Mutations in a minibinder against a bacterial HMA domain-containing protein

Target, a bacterial HMA domain-containing protein: MIEKTFSVEGMSCGHCKAAVEGELGKLPGVERSNADFETGIVEVRYDEGRVGPEDLKGAIEEAGYEVKA

Starting binder: SEEAEAERLLAGLPPDLAAMMRRIWIEVRRISESEVSRRIRRLYRKRIVNAFRGAREEGVGDERFLRFARELFRRRPWMLEIIDAAYREFLQ

This is the structural model for those sequences.
Amino acid sequence: MIEKTFSVEGMSCGHCKAAVEGELGKLPGVERSNADFETGIVEVRYDEGRVGPEDLKGAIEEAGYEVKA
Amino acid sequence: SEEAEAERLLAGLPPDLAAMMRRIWIEVRRISESEVSRRIRRLYRKRIVNAFRGAREEGVGDERFLRFARELFRRRPWMLEIIDAAYREFLQ
């Protein structure tokens, strides 16, 4: 398991957090995530043998939010 | 003013939904119609779908929220198209 953080634009409330975490949770290999809408930081703990960073970015964007870094 | 109208409409929503819709409203004011790409349409469609889900979760009726969203963005036809598409997606 490893952890990665993303800087994300556009989150503003708990519904935004739930949407991002919900999409990440659909990916096999994601153990946990935390979308902090006040800082814009999304933290993900995942199995790098099952899912890659581009899959994680794709899930965040599927929730409707733009990944900056 | 447009800002006062938007805040009046937003005041009728639960706080978290109001915050979500206010953020979208602020952001789209900075986008000219000529800048609205396929990517931007998809991005905001997904955010509006999330807003419908949040609205239902908070007990705002689906059609009531649709009417609210269309009123909030009534001055931006490209957003009206996105809102209608998001509603169709949400109902699937």

All structures and binding changes described here are computed predictions, not experimental observations.

Round 1. A19P/E58S changes binder Ala19, which grazes target Ser12, and Glu58, which lies against target His15 and hydrogen-bonds to it. The pair is predicted to be very harmful and is dropped. Pro19 makes a backbone hydrogen bond to Ser12, but Ser58 scarcely reaches His15, and binder Asp16 trades contact with target Cys13 for a hydrogen bond to His15. Serine may be too short, and proline may strain helix 2.

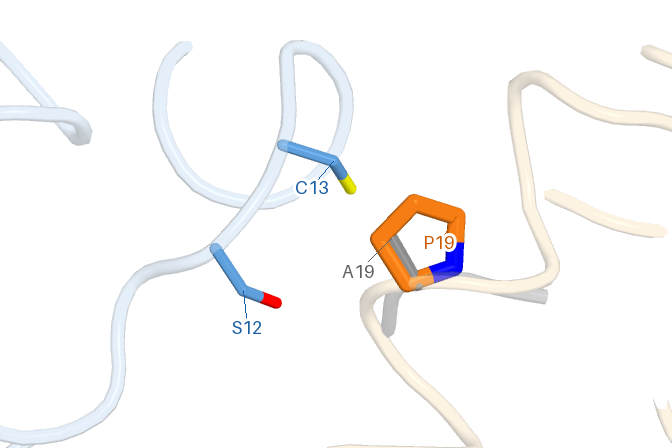
A19P beside target Ser12 and Cys13, with the old side chain gray, the new one orange and target residues blue. These views use one predicted model apiece and draw its polar contacts as dashes; a bond that most other predictions lack is treated as absent in the text.

Round 2. L17K/R23Q alters two helix 2 residues: Leu17 brushes target His15, while Arg23 forms a salt bridge with target Glu9 and rests on Gly10 and Ser12. The predicted effect is very harmful, and neither is kept. No reliable binding arrangement emerges, so contacts cannot show which mutation is responsible.

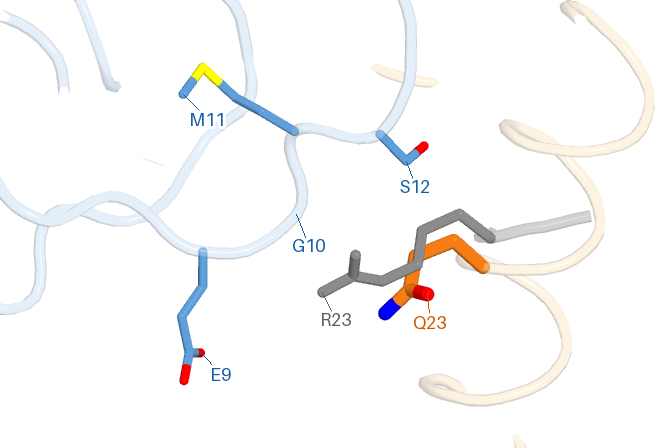
R23Q near target Glu9, Gly10, Met11 and Ser12.

Round 3. E27T/R42K replaces Glu27, just touching target Gly10, and Arg42, salt-bridged to target Glu62. This pair is predicted to be very harmful and is discarded. Lys42 keeps the bridge, but Thr27 has no stable contact and binder Arg47 no longer rests against Gly10. These modest changes do not readily explain so large a loss.

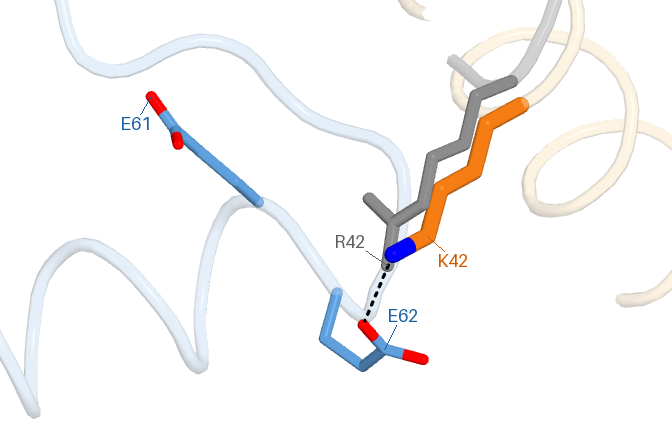
R42K with target Glu61 and Glu62.

Round 4. A19H/R23Y puts aromatic rings in place of binder Ala19, near target Ser12, and Arg23, the partner of target Glu9. The result is predicted to be harmful, and the start remains the best design so far. His19 meets Ser12 and hydrogen-bonds to its backbone. Tyr23 still covers Gly10 and Ser12, without the salt bridge. The rings may suit this target loop poorly.

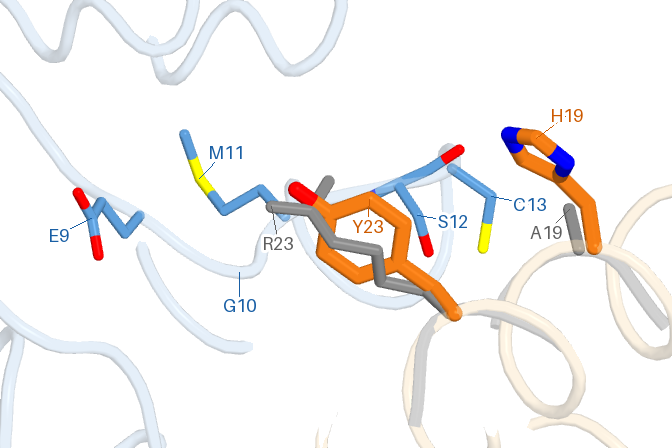
R23Y and A19H along target residues Glu9 to Cys13.

Round 5. M20S/R23Y again changes Arg23, together with Met20, which nestles against target Cys13, His15 and Cys16. The combination is predicted to be very harmful and is rejected. The binder can no longer be placed with confidence. Tyr23 allowed a defined complex in round 4, so suspicion falls on Ser20, too small and polar to replace methionine's long nonpolar chain.

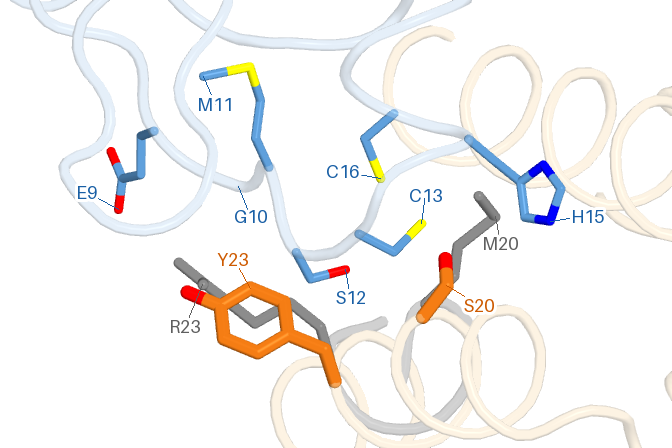
M20S and R23Y with target Glu9 to Cys13, His15 and Cys16.

Round 6. L17I/E58R changes two neighbors of target His15: Leu17, in slight contact, and Glu58, its hydrogen-bond partner. Predicted to be very harmful, the pair is set aside. The modelled complex is unreliable. Charge reversal is the likelier cause, since arginine cannot accept a hydrogen bond from histidine as glutamate can.

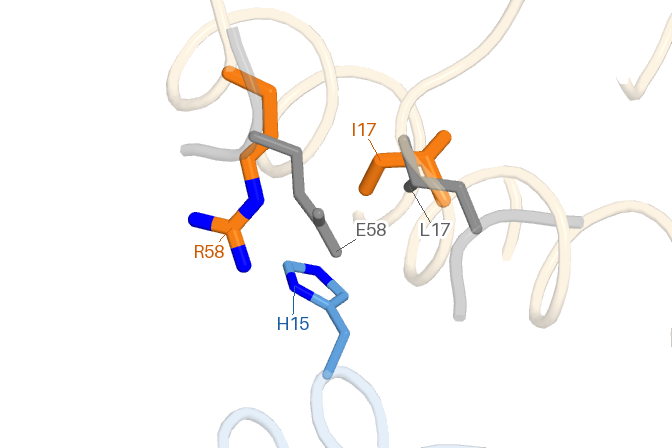
E58R and L17I around target His15.

Round 7. L17Y/K46A enlarges Leu17, at the edge of target His15, and shortens Lys46, salt-bridged to target Glu62. The change is predicted to be very harmful and is not adopted. The binder's position becomes uncertain. Alanine cannot pair with Glu62, although the bulk of Tyr17 could also matter.

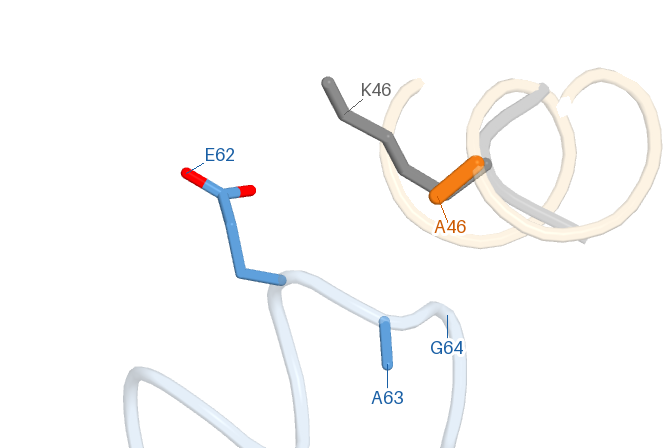
K46A near target Glu62, Ala63 and Gly64.

Round 8. M20Q/R39E substitutes Met20, on the target's Cys13, His15 and Cys16 patch, and Arg39, salt-bridged to target Glu66. Together they are predicted to be very harmful, and both are dropped. No dependable complex results. Either could be responsible, as glutamine makes a nonpolar contact polar and glutamate would face a like charge.

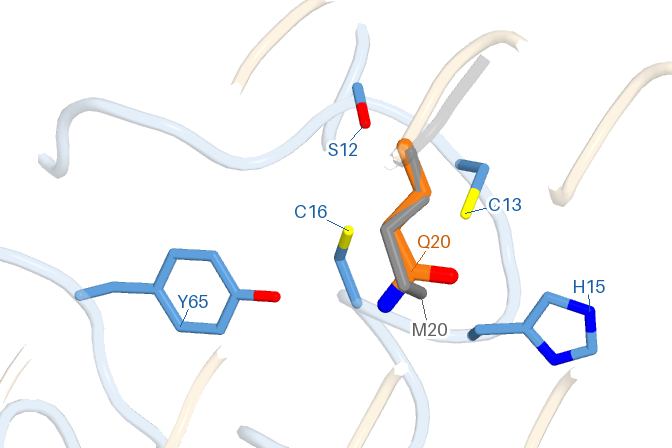
M20Q with target Ser12, Cys13, His15, Cys16 and Tyr65.

Round 9. R23G/R42E removes the arginines that pair with target Glu9 and Glu62, respectively. This is predicted to be very harmful, so the start is retained. Neither new residue holds a lasting contact. Glycine offers no side chain and may loosen helix 2, while Glu42 is probably repelled by Glu62.

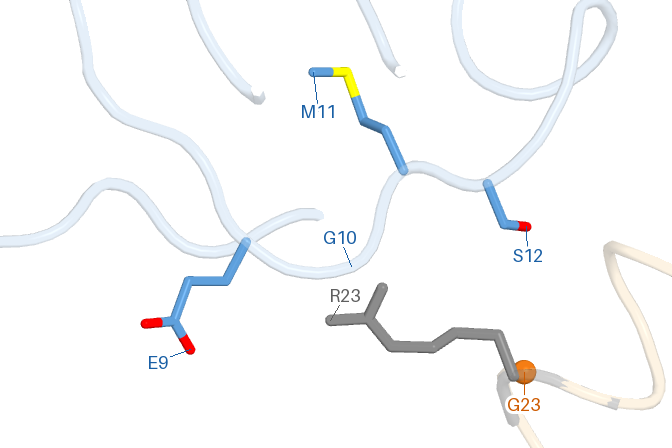
R23G beside target Glu9, Gly10, Met11 and Ser12.

Round 10. N50L/E58Y changes two helix 3 residues. Asn50 touches target Ala19 and hydrogen-bonds to the backbone of Ala63, and Glu58 engages target His15. The prediction is again very harmful, and the pair is discarded. With no trustworthy arrangement to inspect, crowding by the bulkier side chains is only a possibility.

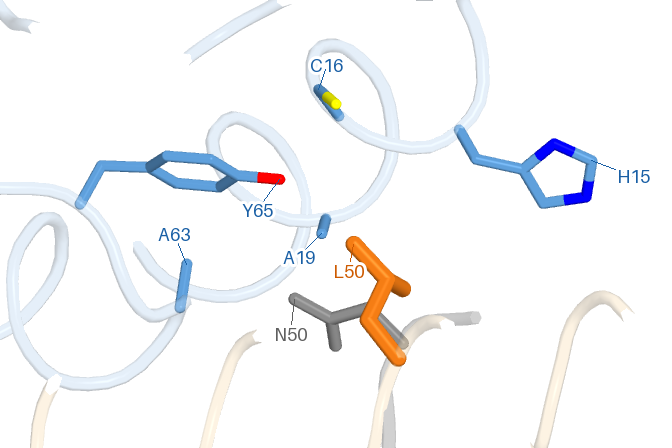
N50L among target His15, Cys16, Ala19, Ala63 and Tyr65.

Round 11. R23Q/I31L changes Arg23, bridged to target Glu9, and Ile31, a loop residue without stable target contact. The pair is predicted to be helpful and gives a new best design so far. Gln23 rests on Gly10 and Ser12 without the bridge, and Leu31 stays off the target. Binder Ala19 gains a backbone hydrogen bond to Ser12, Leu43 shifts from target Tyr65 to Glu61, and Arg47 loses its close fit with Gly10. The binder may settle slightly differently, though neither mutation can be credited alone. The Glu9 bridge appears dispensable, which points to Lys17 as the problem in round 2.

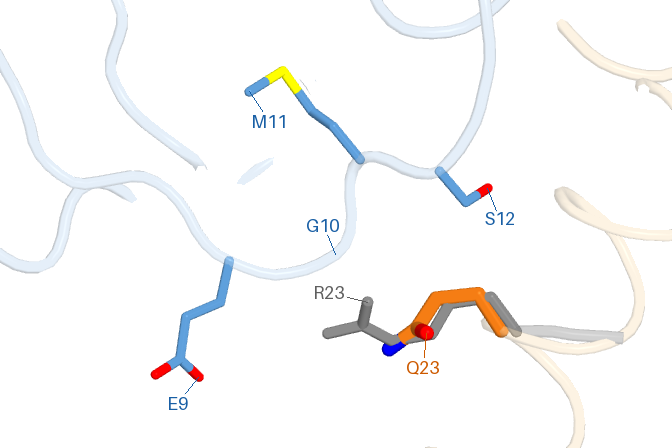
R23Q alongside target Glu9, Gly10, Met11 and Ser12.

Round 12. A19N/L43S replaces binder Ala19, whose backbone bonds to target Ser12, and Leu43, which lies on target Glu61 and Gly64. The variant is predicted to be harmful and is not kept. Asn19 preserves the backbone bond. Ser43 hydrogen-bonds to the Gly64 backbone but loses Glu61, and binder Arg39 loses its salt bridges to Glu61 and Glu66. Leucine may help position this stretch of helix 3.

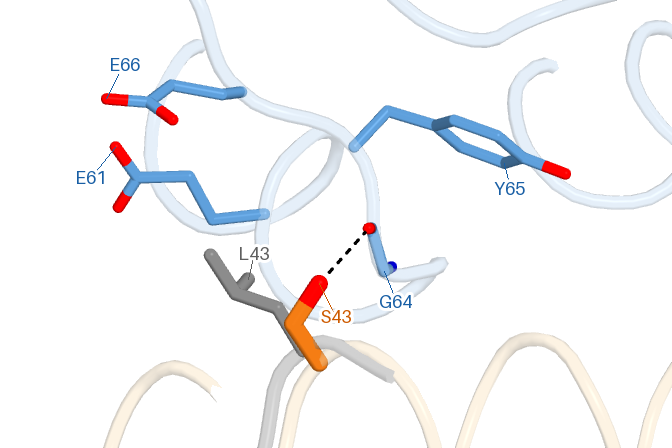
L43S with target Glu61, Gly64, Tyr65 and Glu66.

Round 13. M20K/R42K places lysine at Met20, which covers the target cysteines and His15 and makes a backbone hydrogen bond to Ser12, and at Arg42, paired with target Glu62. The effect is predicted to be very harmful, and both are rejected. The binding arrangement becomes unreliable. Lys42 kept its bridge in round 3, so a charge against the cysteines seems the likelier cause, although that round also fared badly.

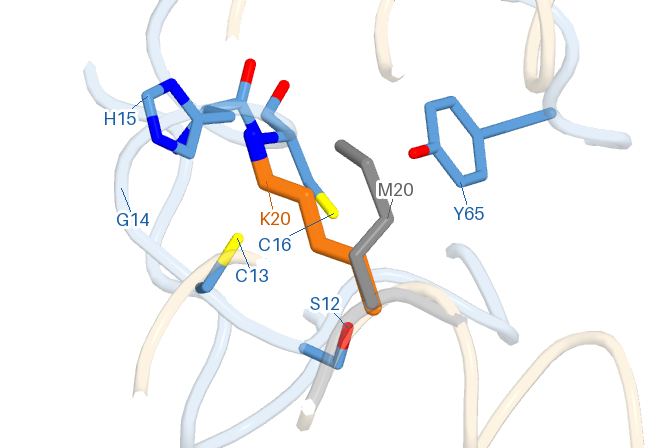
M20K, overlaid on the earlier design's pose, near target Ser12 to Cys16 and Tyr65.

Round 14. R39S/L43I changes Arg39, bridged to target Glu61 and Glu66, and Leu43, against Glu61 and Gly64. These mutations are predicted to be very harmful and are dropped. Ser39 loses touch with the target, and Ile43 retains only Gly64. Losing charge pairing and leucine's reach together probably loosens the hold on this acidic region.

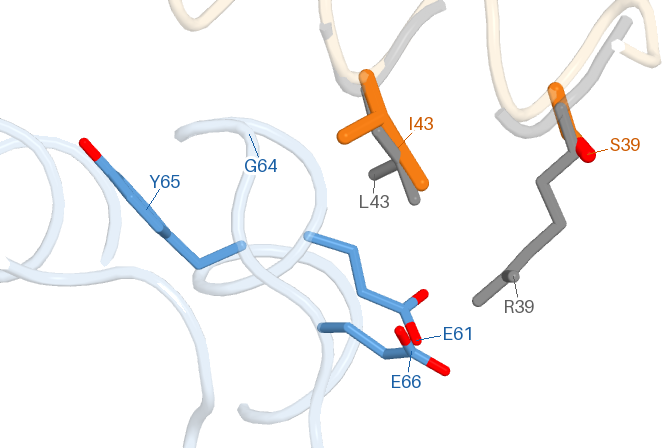
L43I and R39S facing target Glu61, Gly64, Tyr65 and Glu66.

Round 15. L17I/G54A alters Leu17 and Gly54, each in marginal contact with target His15. This pair is predicted to be helpful, and both are carried forward. Ile17 remains peripheral, whereas Ala54 now sits against His15; binder Gln23 loses contact with target Ser12. The added methyl group plausibly fills a gap and steadies helix 3, though its effect is not isolated. Tolerance of Ile17 also supports blaming Arg58 in round 6.

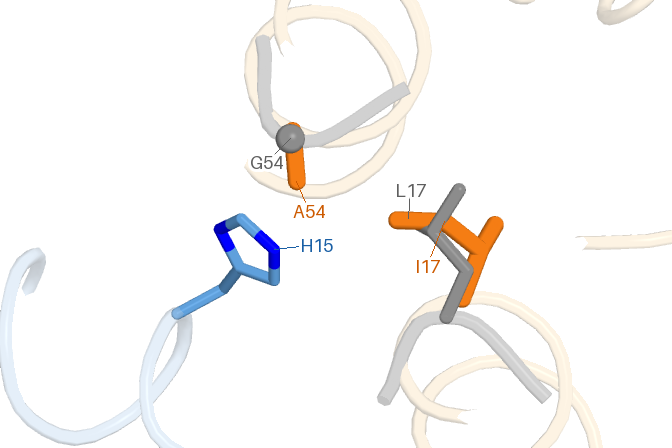
G54A and L17I near target His15.

Round 16. G12E/Y87F changes binder Gly12 in helix 1 and Tyr87 in helix 5, neither in stable contact with the target. The pair is predicted to be harmless, with about the same result, and the best design so far stands. The new residues also stay off the target, which probably explains the lack of effect.

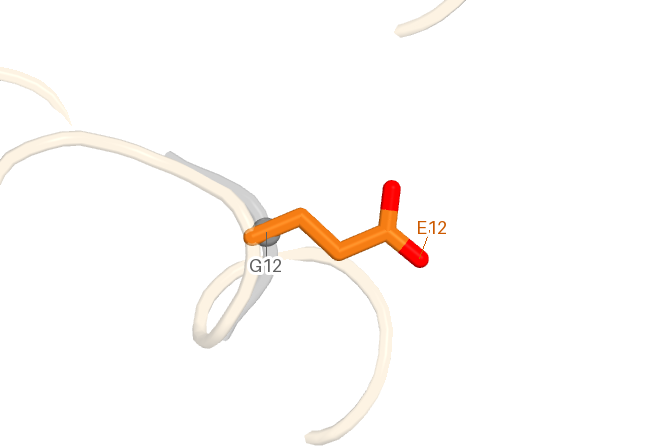
G12E, with no target residue close enough to be drawn.

Round 17. E57P/E58Y replaces Glu57, which skims target His15, and Glu58, which leans on it and hydrogen-bonds to it. The outcome is predicted to be very harmful, and neither is retained. Tyr58 keeps a hydrogen bond but not the close fit, Pro57 has no lasting contact, and binder Met20 loses its backbone bond to target Ser12. Proline may distort helix 3, but Tyr58 was also present in the poor result of round 10.

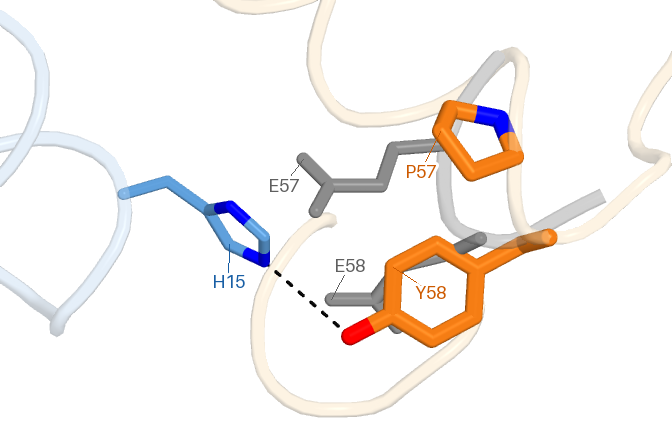
E58Y and E57P next to target His15.

Round 18. N50G/E57L changes Asn50, hydrogen-bonded to the backbone of target Ala63, and Glu57, at the fringe of target His15. The combination is predicted to be helpful and becomes the best design so far. Neither new residue has a stable target contact, but binder Arg47 regains its fit against target Gly10. Removing the Asn50 side chain may let helix 3 settle better, consistent with the poor showing of Leu50, but the contacts leave the gain largely unexplained.

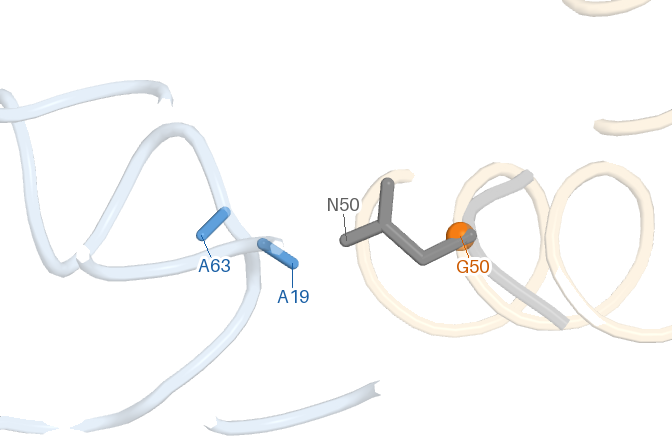
N50G near target Ala19 and Ala63.

Round 19. R39Y/K46Y puts tyrosine at Arg39, bridged to target Glu61 and Glu66, and Lys46, which lies along and pairs with target Glu62. The double change is predicted to be very harmful and is discarded. No credible complex is obtained, probably because neutral rings cannot replace positive charges facing these glutamates.

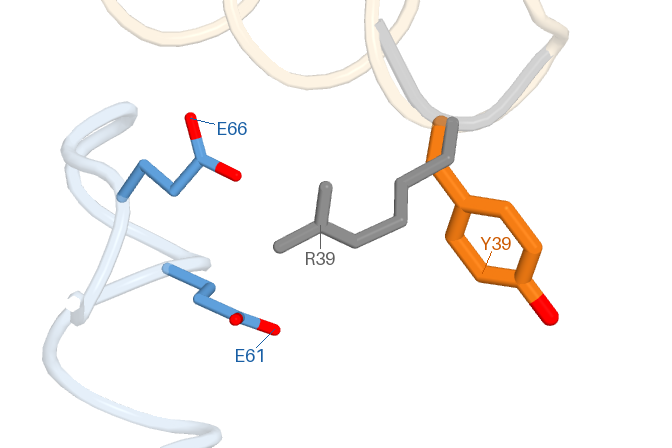
R39Y, overlaid on the earlier design's pose, with target Glu61 and Glu66.

The best design overall is that of round 18, carrying L17I/R23Q/I31L/N50G/G54A/E57L. It is predicted to bind far better than the start, with a confidently modelled interface.

Final binder: SEEAEAERLLAGLPPDIAAMMRQIWIEVRRLSESEVSRRIRRLYRKRIVGAFRAARLEGVGDERFLRFARELFRRRPWMLEIIDAAYREFLQ

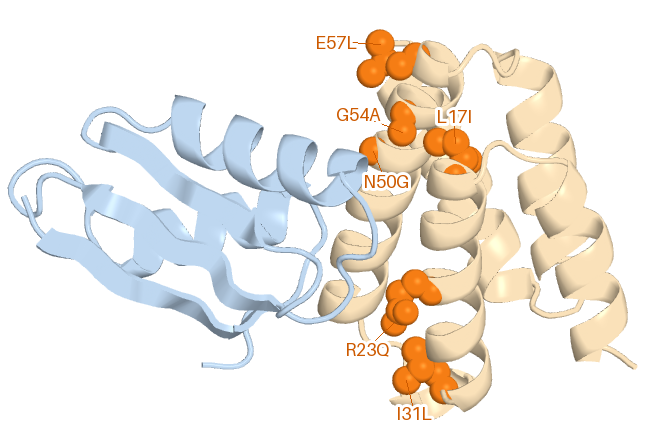
The final complex, with the target pale blue, the binder pale orange and side chains that differ from the start as orange spheres.

Because every mutation was tested in a pair, individual preferences are inferences. At the target's Cys13, His15 and Cys16 patch, the predictions favor a long nonpolar side chain like binder Met20. His15 is further enclosed by binder Asp16, a small Ala54 and a hydrogen-bonding Glu58. Along the target's Gly10 to Ser12 loop, they favor backbone hydrogen bonds from binder Ala19 and Met20, with Gln23 and Arg47 against Gly10. Arg47 also bonds to the Gly10 backbone and reaches target Gly64 and Tyr65.

The target's Glu61, Glu62 and Glu66 call for long, positive side chains, supplied by binder Arg39, Arg42 and Lys46, with Leu43 covering target Gly64 between them. Salt bridging to target Glu9 and hydrogen bonding to Ala63 appear optional. The predictions argue against polar or charged residues at binder position 20, loss of positive charge at 39, 42 or 46, replacement of Leu43 or Glu58, lysine or tyrosine at 17, bulky residues at 23 or 50, and proline in the contacting helices.